Student: The target is the citrate lyase acyl carrier protein of Pectobacterium carotovorum subsp. carotovorum.

Target sequence: MKIVKESLAGTFESSDLLVKVAPADGKLTVVINSEVMKQFGHQIKQVVNETLAALGVQEGTIIVDDKGALDCVIRARVQSAVLRATDGQQIEWETL

Starting minibinder: QNMMEIYIEIARKRLEKLLKKSKDKKFRKDIKKILKLLESEDNVDKAMFEAGMAGKRHPKRFDEMVKVYVILDFAEHEKELNQ

Predicted starting complex, target first:
């Protein structure tokens, strides 16, 4: 799927994350900031990149500001931000 | 049309299916807690927290809890953005 507009998901709360996505043609840029970057940065990057790959996102800017979120929450917030940034697509909840 | 209510109902139907399929008492307890919270639109954020915790506690249910979380994220978004 393609990011065609700006979108935001999540909060600044502890144990949550804020995800912003924006269009960018021909380029995928992922920026990750985390309070636990030194300890969990590799795991956070893996979850974010796996989520983007599963959604078929090949272009865009994804900015993540993590406050110690669980992997389930990271995946959900990235997916939410991407799904809200698509144009004209109906979400088939049964297939997600 | 109230999109928040629609998203909550979609999440409830998924949770009810998971409850019917599972014999795991701990997982069933987590699902029942989420369903109870979803009786009020004011508790969607708390229901999302519980779905995230259920995904951590029950790794075999991780993907299903992510799906529930995302649906409820859409419900909460509608509340925050004029709907």
């Amino acid at each position: 799927m393609k990011i065609v507009k700006e979108s935001l998901a999540g909060t600044f709360e502890s144990s949550d994350l804020l995800v912003k996505v924006a269009p960018a043609d021909g380029k995928l840029t992922v920026v990750i900031n985390s309070e636990v970057m030194k300890q969990f940065g590799h795991q956070i990057k893996q979850v974010v990149n796996e989520t983007l790959a599963a959604l078929g996102v090949q272009e865009g800017t994804i900015i993540v500001d993590d406050k110690g979120a669980l992997d389930c929450v990271i995946r959900a917030r990235v997916q939410s931000a991407v799904l809200r940034a698509t144009d004209g697509q109906q979400i088939e909840w049964e297939t997600l | 049309q109230n999109m928040m209510e629609i998203y909550i109902e979609i999440a409830r139907k998924r949770l009810e299916k998971l409850l019917k399929k599972s014999k795991d008492k701990k997982f069933r307890k987590d699902i029942k807690k989420i369903l109870k919270l979803l009786e009020s639109e004011d508790n969607v954020d708390k229901a999302m927290f519980e779905a995230g915790m259920a995904g951590k506690r029950h790794p075999k249910r991780f993907d299903e809890m992510v799906k529930v979380y995302v649906i409820l994220d859409f419900a909460e978004h509608e509340k925050e953005l004029n709907q």

Tutor: Every structure and binding effect here is computed, and none is measured.

Student: The first mutant swaps K to M at binder position 67 and V to L at 70. What happens?

Tutor: Predicted affinity falls sharply. Originally, K67 hydrogen-bonds to the backbone of target L96, and V70 nestles against target A76, Q79 and W93. The mutant has no reliable bound pose, and neither swap can be blamed alone. The starting design stays as the template, the best so far.

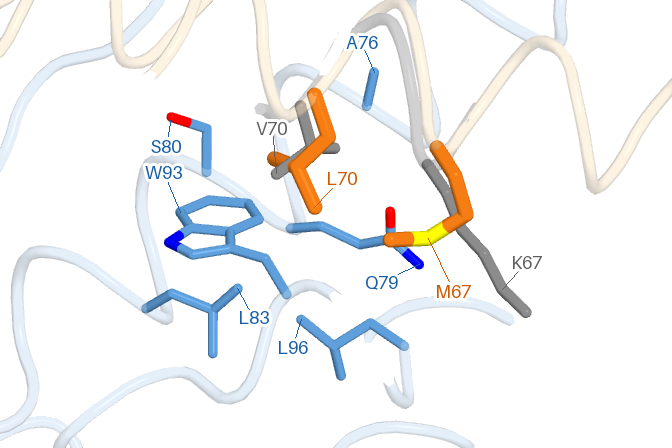
V70L and K67M near target A76, Q79, W93 and L96, with old side chains gray, new ones orange and target residues blue. These views use one predicted model apiece and draw its polar contacts as dashes; a bond that most other predictions lack is treated as absent in the text.

Student: What about F to Y at position 49, V to T at 70 and H to E at 77?

Tutor: A predicted loss, so the template stands. T70 adds a hydrogen bond to target Q79, E77 lies against target R84 as histidine does, and position 49 has no lasting contact either way. These contacts don't explain the loss.

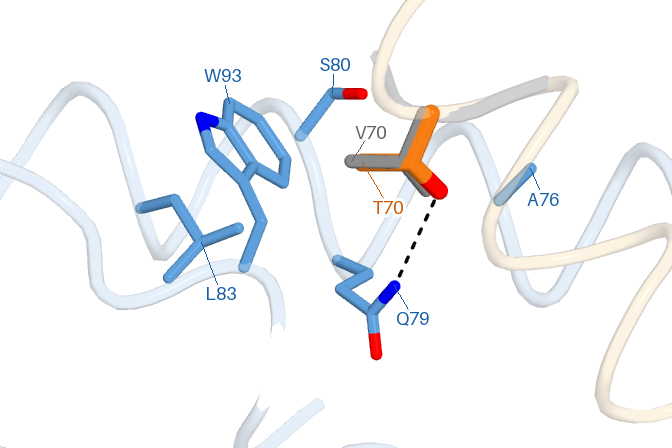
V70T beside target A76, Q79, S80 and W93.

Student: And Y to M at position 7, with D to Y at 63?

Tutor: The predicted loss is large, and both swaps are dropped. Removing Y7's contact with target W93 or D63's salt bridge to target R75 could be responsible, but the new pose is too uncertain to tell.

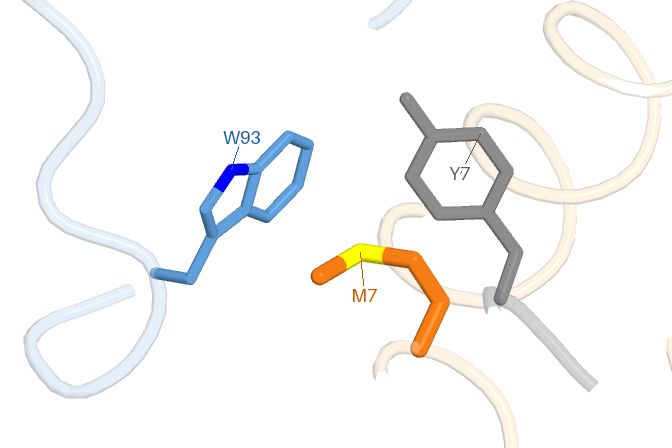
Y7M beside target W93.

Student: How about V to L at positions 66 and 70, with I to N at 71?

Tutor: Predicted affinity falls steeply, with no dependable pose, so the template stays. Its V66 touches target C72, R75 and A76, while V70 and I71 both meet target W93. The leucines may crowd the interface, or polar asparagine may suit the tryptophan poorly.

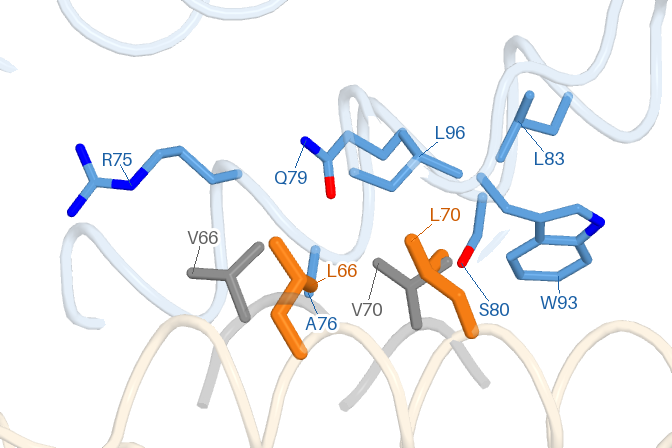
V70L and V66L near target R75, A76, Q79 and W93.

Student: What comes of R to D at position 14, V to T at 70 and H to E at 77?

Tutor: A predicted gain, making this the template. Position 14 gives up its hydrogen bond to the backbone of target W93, and binder K67 now bonds there instead of to L96. T70 hydrogen-bonds to target Q79, and E77 rests against target R84. Those two swaps also appear in the losing mutant with Y49, so context seems to matter.

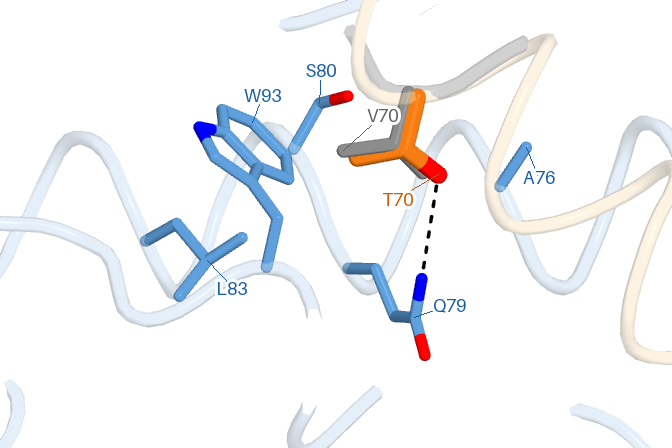
V70T among target A76, Q79, S80 and W93.

Student: Next, Y to W at position 69 and I to W at 71?

Tutor: This brings a large predicted loss and is discarded. In the template, Y69 covers target V73, A76 and R77, and I71 touches target W93. Tryptophan may be too bulky at either site, though no trustworthy pose confirms it.

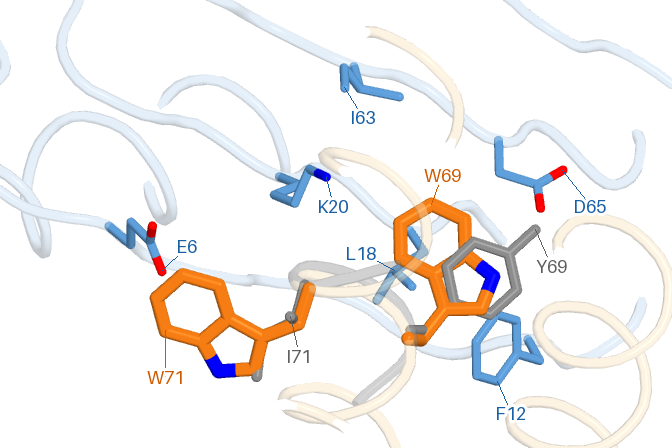
Y69W and I71W, with the old binder overlaid on the new pose, near target F12, L18, K20 and I63.

Student: Suppose position 70 alone goes back from T to V?

Tutor: Predicted affinity falls a long way, and the pose becomes uncertain. Valine is similar in size but lacks the hydroxyl that bonds to target Q79. That bond probably matters in this template, although the starting design docks with valine. T70 stays.

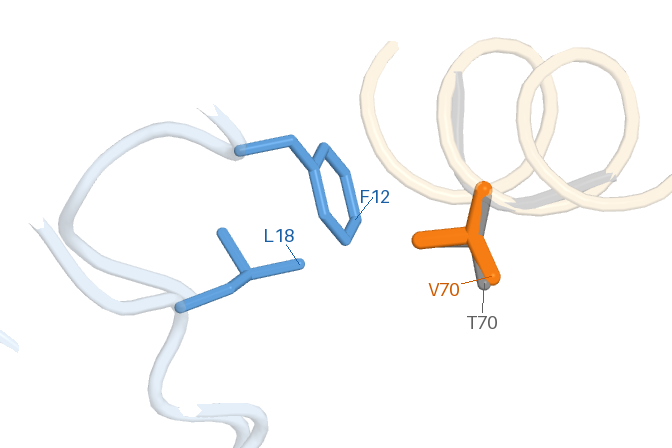
T70V, with the old binder overlaid on the new pose, near target F12 and L18.

Student: And T to L at position 70?

Tutor: Another large predicted loss, with no credible pose, so threonine remains. Leucine cannot hydrogen-bond to target Q79 and may be too big beside target S80 and W93. Both earlier mutants carrying L70 also fare badly.

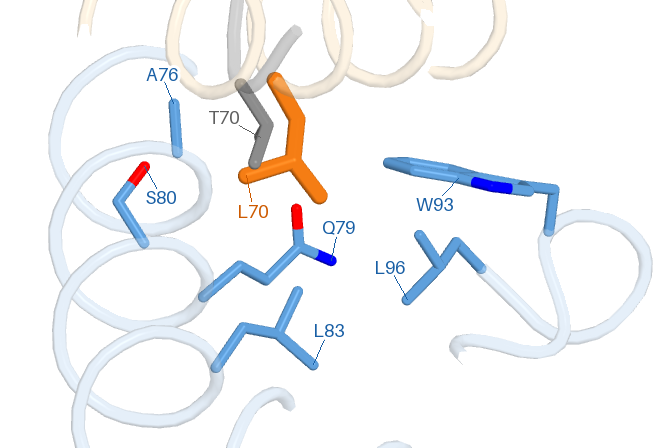
T70L near target Q79, S80 and W93.

Student: What does E to Q at position 77 do?

Tutor: Predicted affinity is about unchanged, and the template keeps E77. Glutamine still lies against target R84 and forms a hydrogen bond to it, suggesting that a neutral polar group can stand in for the charge.

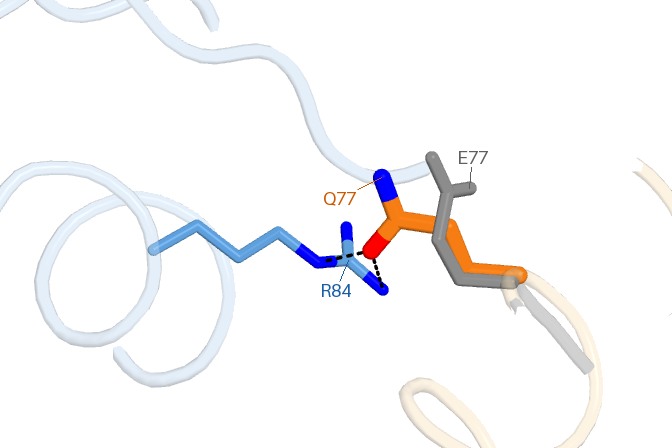
E77Q beside target R84.

Student: How do N to S at position 2 and D to R at 63 fare?

Tutor: Predicted affinity rises, and both swaps enter the template. Position 2, in a loop, has no stable target contact before or after. D63 only grazes target R75 by now, whereas R63 lies along it, despite their like charges, and hydrogen-bonds to the backbone of target L96. Arginine's reach may help, but the swaps aren't tested separately.

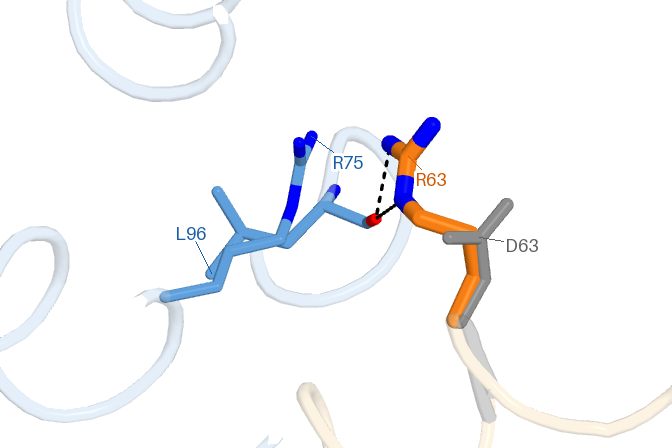
D63R near target R75 and L96.

Student: Then A to V at position 51 and E to D at 64?

Tutor: Predicted affinity holds level, so neither is kept. Either residue at 51 merely brushes target C72, and neither acid at 64 engages the target consistently.

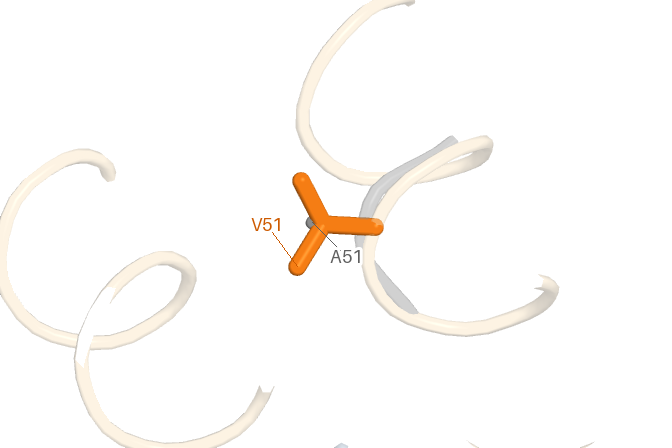
A51V, with no target residue close enough to draw.

Student: What about V to F at position 66?

Tutor: The predicted loss is severe, leaving the template as it is. Valine sits against target C72, R75 and A76, while phenylalanine yields no reliable pose. Its ring probably needs more room than that surface allows.

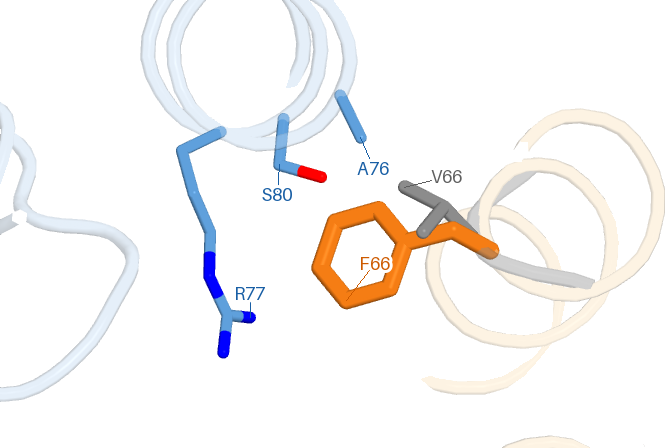
V66F, with the old binder overlaid on the new pose, near target A76, R77 and S80.

Student: And V to A at position 66?

Tutor: A slight predicted gain, and this becomes the template. Alanine keeps the same target neighbours. Elsewhere, binder R63 and E77 gain salt bridges to target E50 and R84 respectively, and T70 adds a hydrogen bond to the backbone of target A76. A smaller side chain may let the helix settle closer.

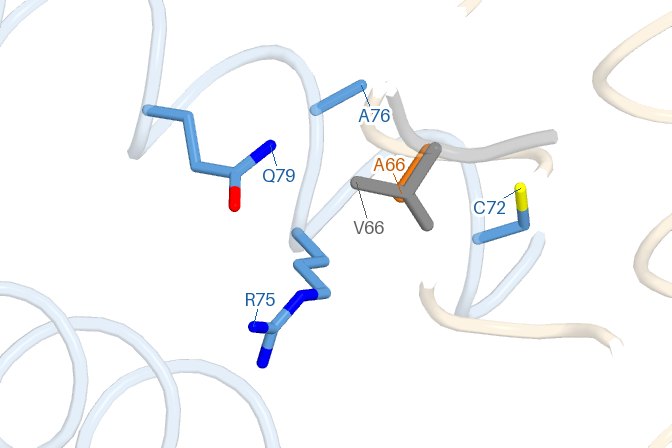
V66A among target C72, R75, A76 and Q79.

Student: What follows from K to S at position 26 and S to D at 40?

Tutor: No real change in predicted affinity, so the template stands. Neither site holds a target contact before or after. Binder K17 gains a salt bridge to target E94 while binder D14 comes near that same acid, so attraction and repulsion may cancel.

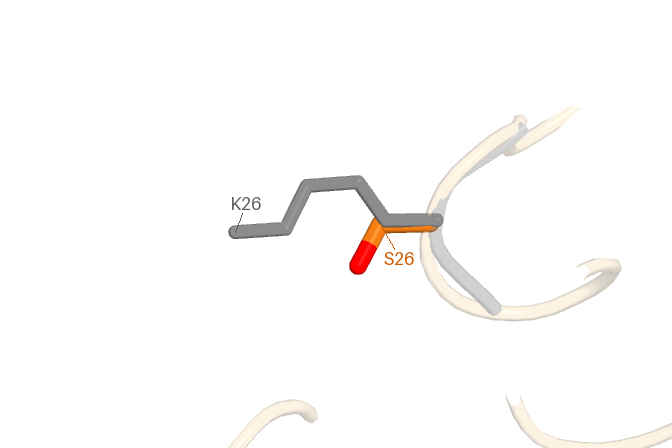
K26S, with no target residue near enough to show.

Student: Which design comes out best overall?

Tutor: The template carrying N2S, R14D, D63R, V66A, V70T and H77E. It shows a large predicted gain over the start, with a confidently modelled interface.

Final sequence: QSMMEIYIEIARKDLEKLLKKSKDKKFRKDIKKILKLLESEDNVDKAMFEAGMAGKRHPKRFREMAKVYTILDFAEEEKELNQ

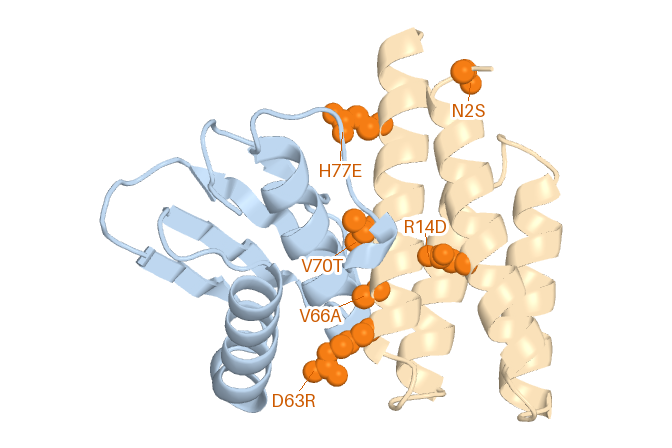
The whole final complex, with the target pale blue, the binder pale orange and side chains that differ from the start as orange spheres.

Student: So what does this target want from a binder?

Tutor: The predictions favor an interface carried by the binder's fourth helix, with help from its first. Binder Y7, I10, K67, I71 and F74 surround target W93 with largely nonpolar surface, while aromatic F62 and Y69 cover the target between D71 and R77. Acidic binder D73 pairs with target R77 and R84. Several of these positions are never swapped, so their roles rest on modelled contacts alone.

The swaps point to a small residue at 66, threonine at 70 to bond with target Q79, and glutamate or glutamine at 77 facing target R84. Arginine at 63 and aspartate at 14 are favored only as parts of combinations. Avoid an aromatic ring at 66, leucine at 70 or a return to valine there, and paired tryptophans at 69 and 71.